Substitutions in a minibinder against a bacterial ABM domain-containing protein

The target is a bacterial ABM domain-containing protein: MTKFALYVPLEAKPGKEKDVAAFLKSALPLVDAEPGTISWFAIQEGPSSFAIFDTFNDEAGRDAHLNGKVAAALMEKVKTGDLFAKAPQIMKLEIIASKLPK

The starting binder is: SEEEDEIIEEIERLIELRRKKRQKNTKLFELKLELVDEGRKAGGKDKDIKDRLERAFDAAEEASESIDDVIQELDEIIEELERRARERN

Predicted starting complex, target first:
């Protein structure tokens, strides 16, 4: 049963919107290699507003994701300051109801 | 068997220790994000403070890398003990 999530809103710098989208798409193979990450979504919420939403069966899987290659790639982009208008805030969530494919 | 039960208990203890170390790295990841944010705020106003915040970030990265090394060793030990438990069945 999936019980835990992360929500990570991401704001692109003016003119970097396509680069943020490309970065997020490039992370998909790294996510595919994470057995504890049950679902992972790169979302566009507006012209310059993006987010990552992902789900986990337990806190161990969520911690492993934050210790993994996707998180490392995100930190590198945050550190360079090239893509994002500000450092992202990571929201740790508990899922209180869900419907997942069988 | 008594011997198999002891191996399983040790595996469980090591898994818990690995979880605790991963939580430390999660906190360091969050700290690194905060340090980047503070460094950007300082960068237009106070270069010395910005440089000091960058050094704090580097220290957090080094700490995280050391903890990653511990986690990798724990993974290998857990895998070996799991292998031993299977071979006894």
């Amino acid at each position: 049963m999936t019980k835990f999530a992360l929500y990570v809103p991401l704001e692109a710098k003016p003119g970097k919107e396509k680069d943020v989208a490309a970065f997020l798409k490039s992370a998909l193979p790294l996510v595919d290699a994470e057995p504890g990450t049950i679902s992972w979504f790169a979302i566009q919420e507006g012209p310059s507003s993006f987010a990552i939403f992902d789900t986990f069966n337990d806190e161990a899987g969520r911690d492993a994701h934050l210790n993994g290659k996707v998180a490392a790639a995100l930190m590198e982009k945050v550190k360079t300051g090239d893509l994002f208008a500000k450092a992202p805030q990571i929201m740790k969530l508990e899922i209180i109801a869900s419907k997942l494919p069988k | 068997s008594e011997e198999e039960d002891e191996i399983i208990e040790e595996i469980e203890r090591l898994i818990e220790l690995r979880r605790k170390k991963r939580q430390k790295n999660t906190k360091l990841f969050e700290l690194k994000l905060e340090l980047v944010d503070e460094g950007r705020k300082a960068g237009g106003k106070d270069k010395d403070i910005k440089d000091r915040l960058e050094r704090a970030f580097d220290a957090a990265e080094e700490a995280s890398e050391s903890i990653d090394d511990v986690i990798q060793e724990l993974d290998e030990i857990i895998e070996e003990l799991e292998r031993r438990a299977r071979e006894r069945n």

None of these binders has been made or tested, so all structures and outcomes are predictions.

1. What happens when the starting binder, the first reference, takes Phe29 to Tyr, Arg40 to Glu and Phe57 to Pro? Phe29 rests against target Leu66, Ala71, Met75 and Ile90, Phe57 against target Met75 and Lys79, and Arg40 skims the target's Phe84–Ala87 loop. Predicted affinity is much lower, and no reliable binding pose emerges. Proline probably disrupts the binder's second helix, though the other substitutions may also contribute.

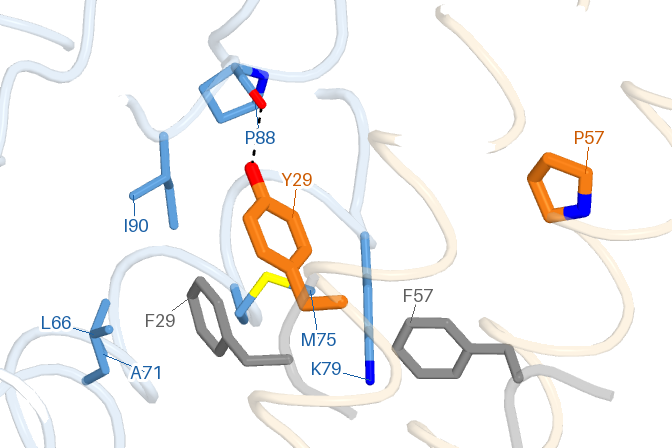
Phe29 to Tyr and Phe57 to Pro, with old side chains gray, new ones orange and target residues, including Leu66, Met75 and Lys79, blue. The close-ups each come from a single predicted structure, whose polar contacts are dashed; the description keeps to bonds found in a majority of the models.

2. How does the first helix respond to Phe29 to Met, Lys32 to Met and Arg40 to Gln? Phe29 and Lys32 both lean on target Met75, while Arg40 grazes the target loop. The set is predicted to destabilize the complex severely. The binder's placement becomes uncertain, so contacts cannot show which substitution is responsible.

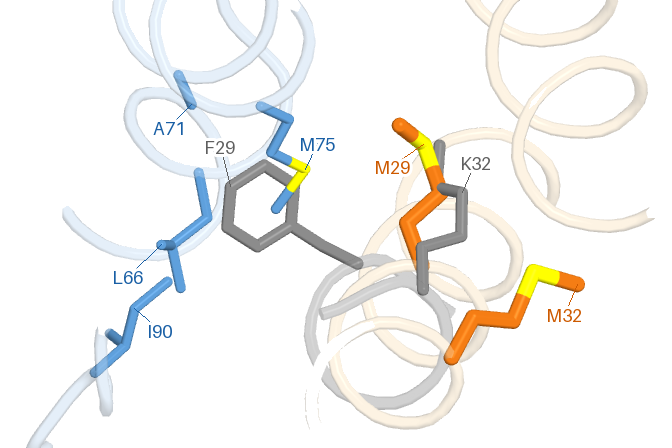
Phe29 to Met and Lys32 to Met beside target Leu66, Ala71, Met75 and Ile90.

3. Does Glu2 to Phe matter, at the start of the first helix, where the glutamate makes no lasting target contact? Predicted affinity is about the same. The phenylalanine finds no partner either, presumably because it lies too far from the interface.

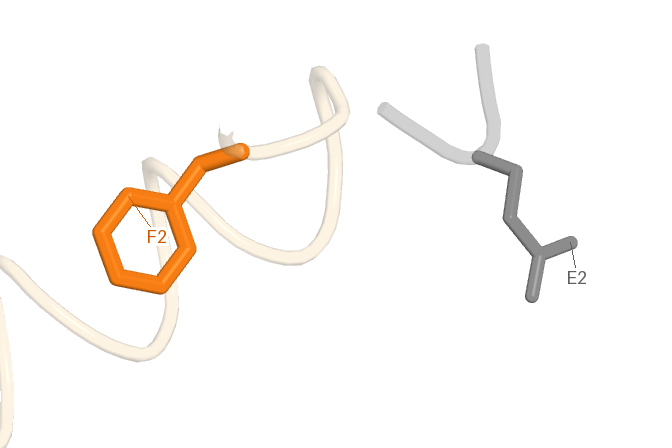
Glu2 to Phe, with no target residue near enough to draw.

4. What follows from Leu33 to Asn, Asp37 to Leu and Arg40 to Ala? Leu33 nestles among target Met75, Val78, Pro88 and Ile90, and the other two brush target Ala87. The mutant has lower predicted affinity and no dependable pose. A polar amide plausibly suits that hydrophobic patch poorly, although its effect is not isolated.

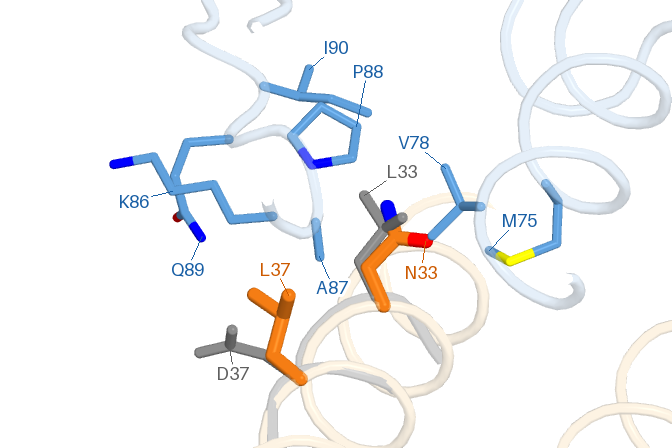
Leu33 to Asn and Asp37 to Leu near target Met75, Val78, Ala87 and Ile90.

5. What if Leu33 to Phe comes with Gln23 to Met and Arg40 to His? Leu33 occupies the hydrophobic patch, whereas Gln23 only just reaches target Asp63, and Arg40 the loop. This combination is predicted to destabilize the complex, and its arrangement is unresolved. Phenylalanine keeps the hydrophobic character but may be too bulky, and its companions could share the blame.

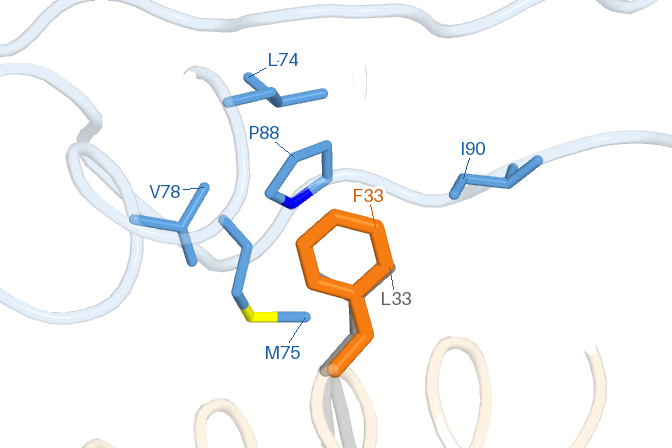
Leu33 to Phe among target Leu74, Met75, Val78, Pro88 and Ile90.

6. How do Arg22 to His, Thr26 to Lys and Asp37 to Ile fare? Arg22 lies against target Ala64 and Asn67, with a backbone hydrogen bond to the latter. Thr26 hydrogen-bonds to target Asp63, and Asp37 grazes target Ala87. Predicted affinity is far lower, with no trustworthy pose. Histidine may lack arginine's reach, and lysine may fit poorly where the compact threonine sits.

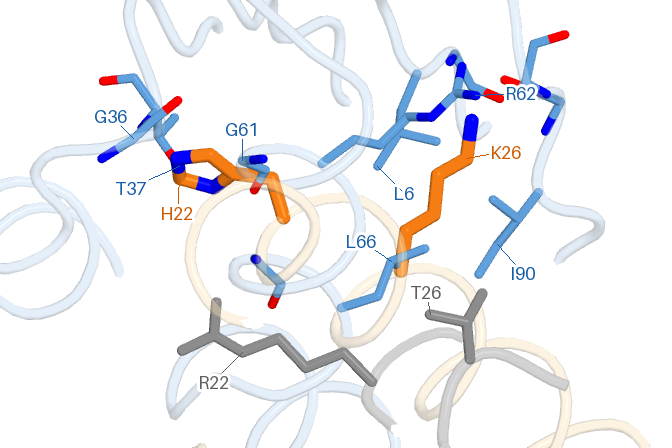
Arg22 to His and Thr26 to Lys, with target residues including Arg62, His65, Leu66 and Lys92.

7. What is the effect of Arg22 to Lys, Glu30 to Arg and Asp58 to Trp? Arg22 contacts target Ala64 and Asn67, while Glu30 and Asp58 form salt bridges with target Lys92 and Lys79, respectively. The substitutions are predicted to destabilize the complex greatly, leaving no clear binding mode. A likely contributor is the removal of both acids, with a positive charge now facing target Lys92.

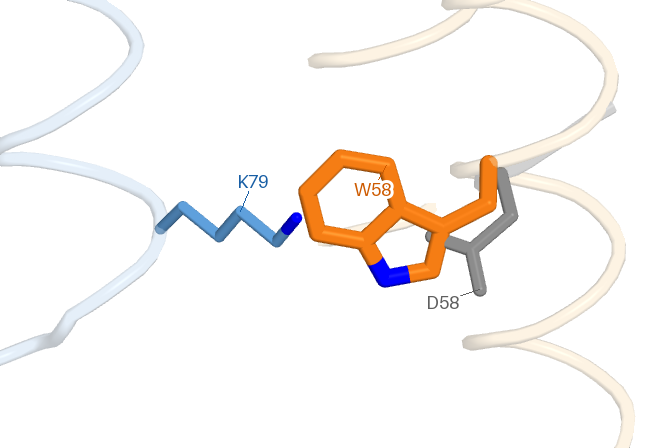
Asp58 to Trp beside target Lys79.

8. What does Glu61 to Gln do, given that this second-helix glutamate forms a salt bridge with target Lys79? Predicted affinity is essentially unchanged, and the reference stays. Gln61 keeps no steady target contact, so the bridge seems dispensable, perhaps because binder Asp58 can pair with the same lysine.

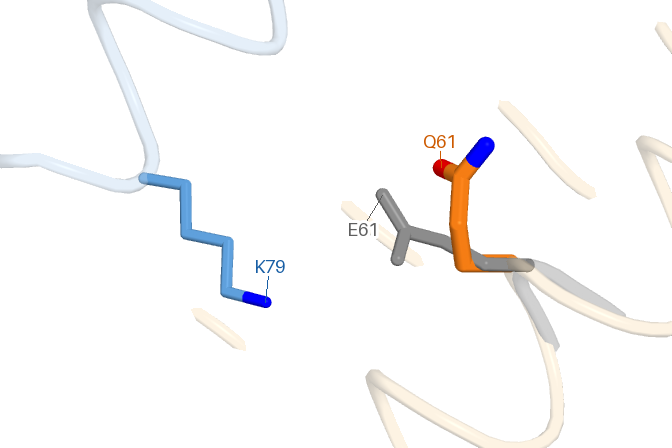
Glu61 to Gln beside target Lys79.

9. How does the binder take Leu33 to Glu, Asp37 to His and Ile71 to Arg? Leu33 sits in the hydrophobic patch, while Asp37 and Ile71 lightly touch target Ala87 and Asn67, respectively. Much lower predicted affinity results, and the binder cannot be placed reliably. The cost of burying a carboxylate among nonpolar side chains is the likeliest explanation.

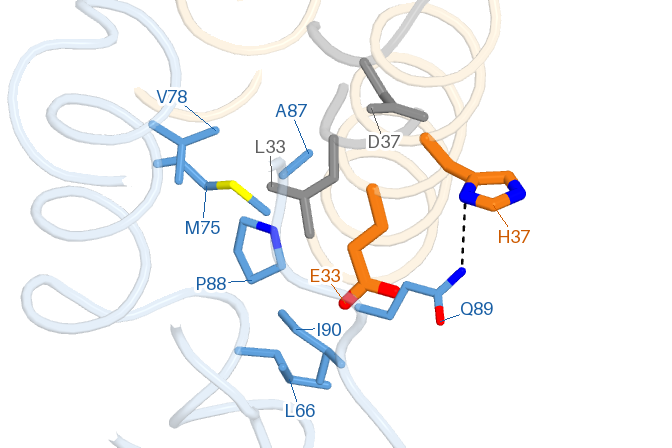
Leu33 to Glu and Asp37 to His near target Met75, Val78, Ala87 and Ile90.

10. What comes of Asn25 to His, Arg40 to Asp and Phe57 to Gln? Asn25 hydrogen-bonds to target Asn67, Arg40 skims the loop, and Phe57 covers target Met75 and Lys79. Together they are predicted to destabilize the complex sharply. No convincing pose remains, and lost aromatic packing, a disturbed hydrogen bond or the new acid could each be involved.

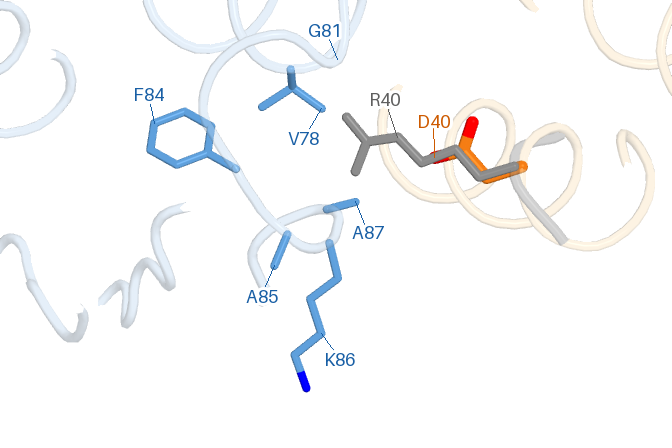
Arg40 to Asp beside target Val78, Gly81 and Phe84 through Ala87.

11. And what of Arg40 to Met alone, replacing a side chain in glancing contact with target Val78, Gly81 and the loop? Predicted affinity is higher, and this mutant becomes the reference. Met40 settles against target Lys86 and Ala87, and Asp37 now rests on that alanine, although Arg22 loses target Ala64 and Leu33 loses target Pro88. A flexible hydrophobic chain probably fits the loop better, and it avoids a positive charge near target Lys86.

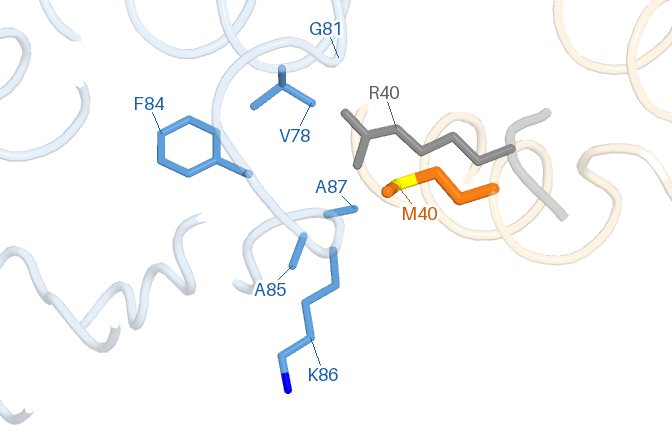
Arg40 to Met beside target Val78, Gly81 and Phe84 through Ala87.

12. With Met40 in place, what do Phe29 to Met, Glu61 to Asp and Asp68 to Arg bring? Phe29 contacts target Leu66, Ala71, Met75 and Ile90, Glu61 pairs with target Lys79, and Asp68 brushes target Asn67. They are predicted to stabilize the complex, and all three join the reference. Met29 retains target Leu66, Met75 and Ile90, Asp61 keeps the salt bridge, and Arg68 has no lasting partner. Arg22 gains target Asp63 and Ala64, and Leu33 regains target Pro88, while Thr26 and Asp37 loosen their hold. The helix may be seated more comfortably, but no single substitution can be credited.

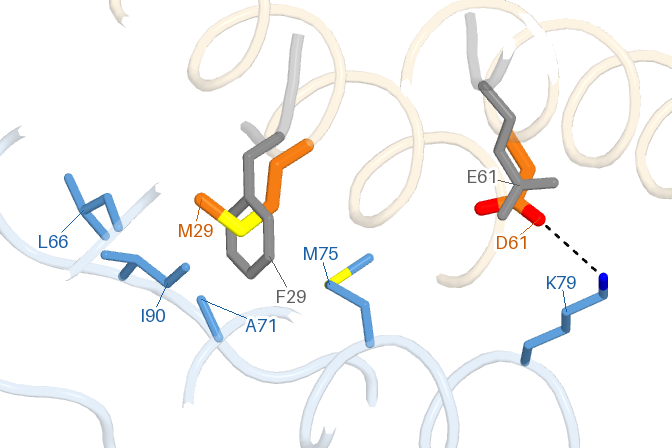
Phe29 to Met and Glu61 to Asp with target Leu66, Ala71, Met75, Lys79 and Ile90.

13. Where do Met29 to Glu, Val36 to Tyr and Met40 to Gln lead? Met29 lies on target Leu66, Met75 and Ile90, Val36 on target Val78 and Ala87, and Met40 now on target Ala85 and Lys86. Predicted affinity is far lower. Glu29 scarcely reaches target Met75 and Gln40 lets go of the loop, while Tyr36 keeps valine's partners. Losing both methionines' packing probably outweighs the new contacts of Leu33 with target Ala87 and Arg68 with target Asn67.

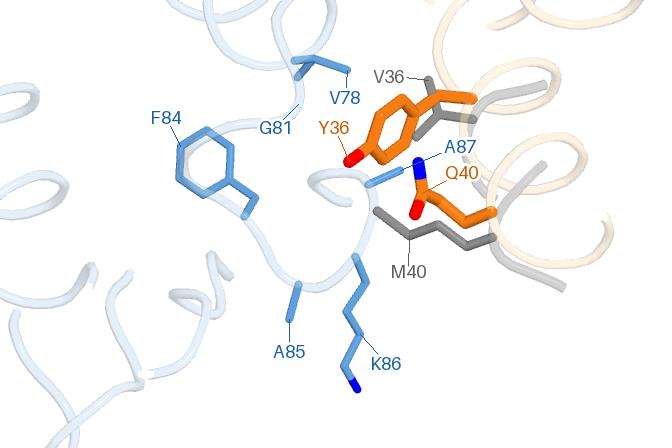
Val36 to Tyr and Met40 to Gln near target Val78 and Phe84 through Ala87.

14. How does Arg22 to Tyr compare, when the arginine lies along target Asp63, Ala64 and Asn67? The substitution is predicted to destabilize the complex. Tyr22 keeps the same partners and the backbone hydrogen bond, so the contacts do not explain the loss. Arginine's positive charge may be useful near target Asp63.

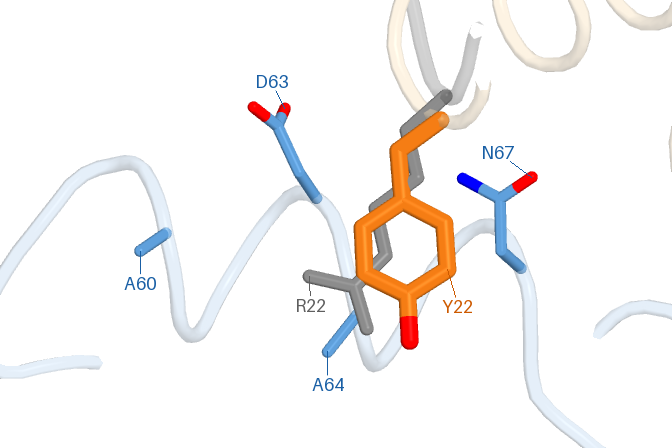
Arg22 to Tyr beside target Ala60, Asp63, Ala64 and Asn67.

15. What results from Leu33 to Glu, Val36 to Pro and Ile71 to Leu? Leu33 fills the hydrophobic patch, Val36 meets target Val78 and Ala87, and Ile71 grazes target Asn67. The mutant's predicted affinity is much lower, and its pose is uncertain. A buried charge and a proline within the first helix could each account for this.

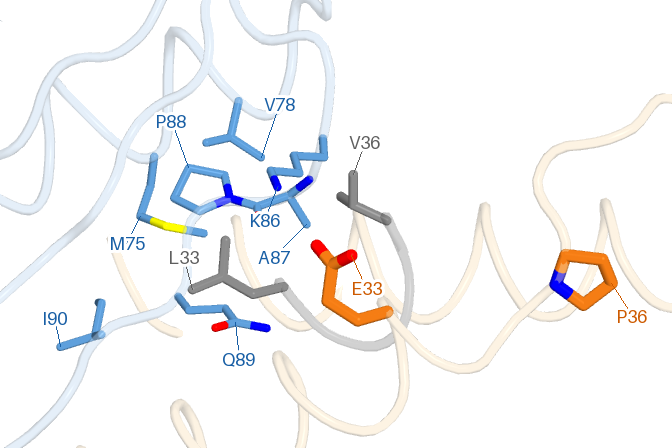
Leu33 to Glu and Val36 to Pro near target Met75, Val78, Ala87 and Pro88.

16. Does the picture change when Leu33 to Glu comes with Arg19 to Ile and Glu30 to Leu? Unlike the well-packed Leu33, Arg19 and Glu30 make only marginal contact in this reference, with target Asp63 and Lys92, respectively. The trio is predicted to destabilize the complex heavily, with no settled pose. Its resemblance to mutants 9 and 15 points to Glu33, though that substitution is not isolated.

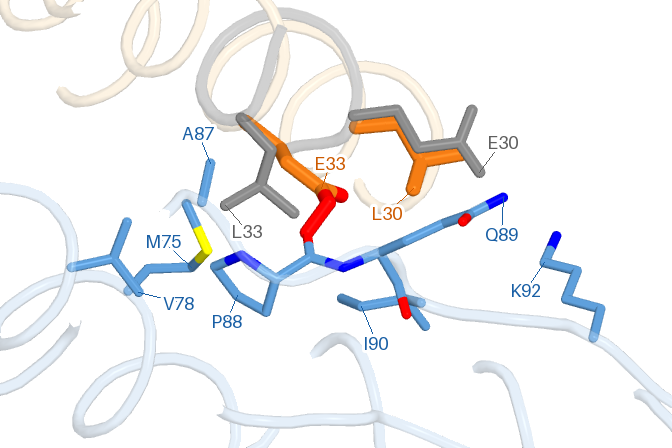
Leu33 to Glu and Glu30 to Leu near target Met75, Val78, Ile90 and Lys92.

17. Does Ile8 to Glu make a difference, early in the first helix and without steady target contact? Predicted affinity hardly moves, and the reference is kept. Glu8 does not engage the target either, which probably explains the indifference.

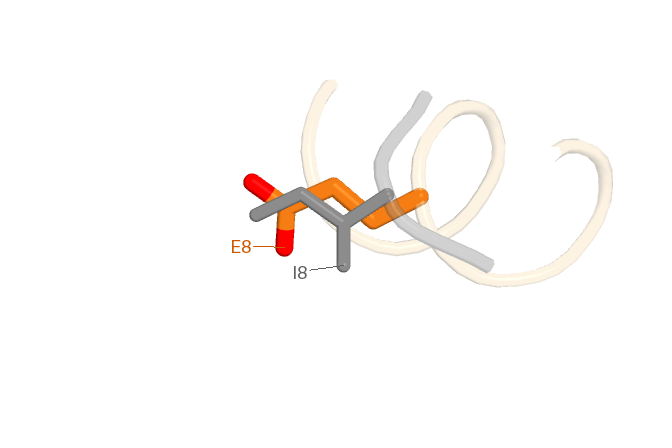
Ile8 to Glu, with no target residue close enough to show.

18. What happens with Thr26 to Ile, Lys32 to Met and Gln72 to Glu? Thr26 now only brushes target Leu66, Asn67 and Lys92, Lys32 leans on target Met75, and Gln72 has no regular partner. Predicted affinity is higher, and all three are carried forward. Ile26 fits against target Asp63 and Leu66, Met32 keeps target Met75, and Glu72 stays unengaged. Asn25 adds packing with target Asn67, while Met29 loses target Ile90. Isoleucine's larger nonpolar surface is a plausible cause, but the three effects cannot be separated.

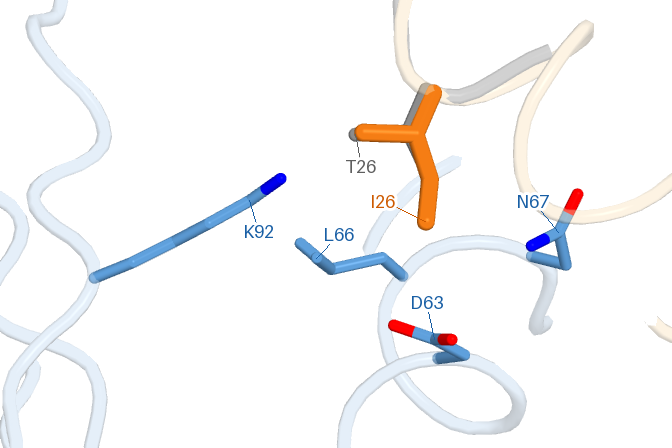
Thr26 to Ile beside target Asp63, Leu66, Asn67 and Lys92.

Mutant 18 is the best design overall, with a confidently modelled interface and much higher predicted affinity than the start. It carries Thr26 to Ile, Phe29 to Met, Lys32 to Met, Arg40 to Met, Glu61 to Asp, Asp68 to Arg and Gln72 to Glu.

Its sequence is: SEEEDEIIEEIERLIELRRKKRQKNIKLMELMLELVDEGMKAGGKDKDIKDRLERAFDAADEASESIRDVIEELDEIIEELERRARERN

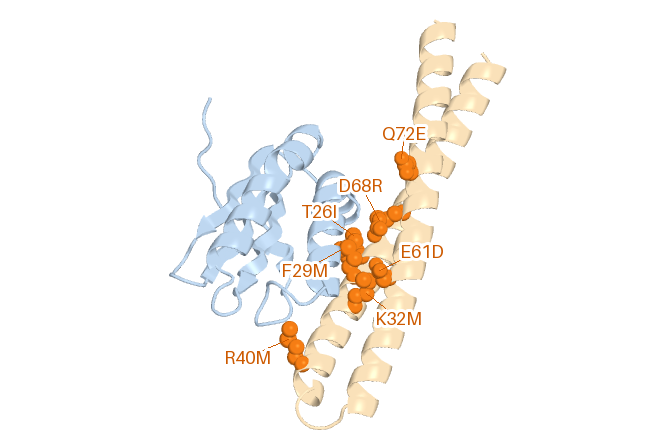
The final complex, with the target pale blue, the binder pale orange and side chains that differ from the start as orange spheres.

Against this target, the predictions favor a hydrophobic stripe along the binder's first helix. Leu33 sits among target Met75, Val78, Pro88 and Ile90, with Ile26 and Met29 on target Leu66, Met32 on target Met75 and Val36 on target Val78 and Ala87. Met40, against the target loop, is the only gain traced to a single substitution. Since Met29 and Met32 both appear in the best design, mutant 2's loss may stem from Gln40 or from that particular combination.

Around the stripe, the favored binder has Arg22, Gln23 and Asn25 to engage target Asp63 and Asn67, an acid at position 30 for target Lys92, and Phe57 with a nearby acid for target Lys79, although the charge at position 61 appears optional. The predictions disfavor tyrosine at binder position 22. On the less direct evidence of combined substitutions, they also argue against polar or bulky residues at 33, an acid at 29, polar residues at 40, removing the acids at 30 and 58 together, and proline within either helix.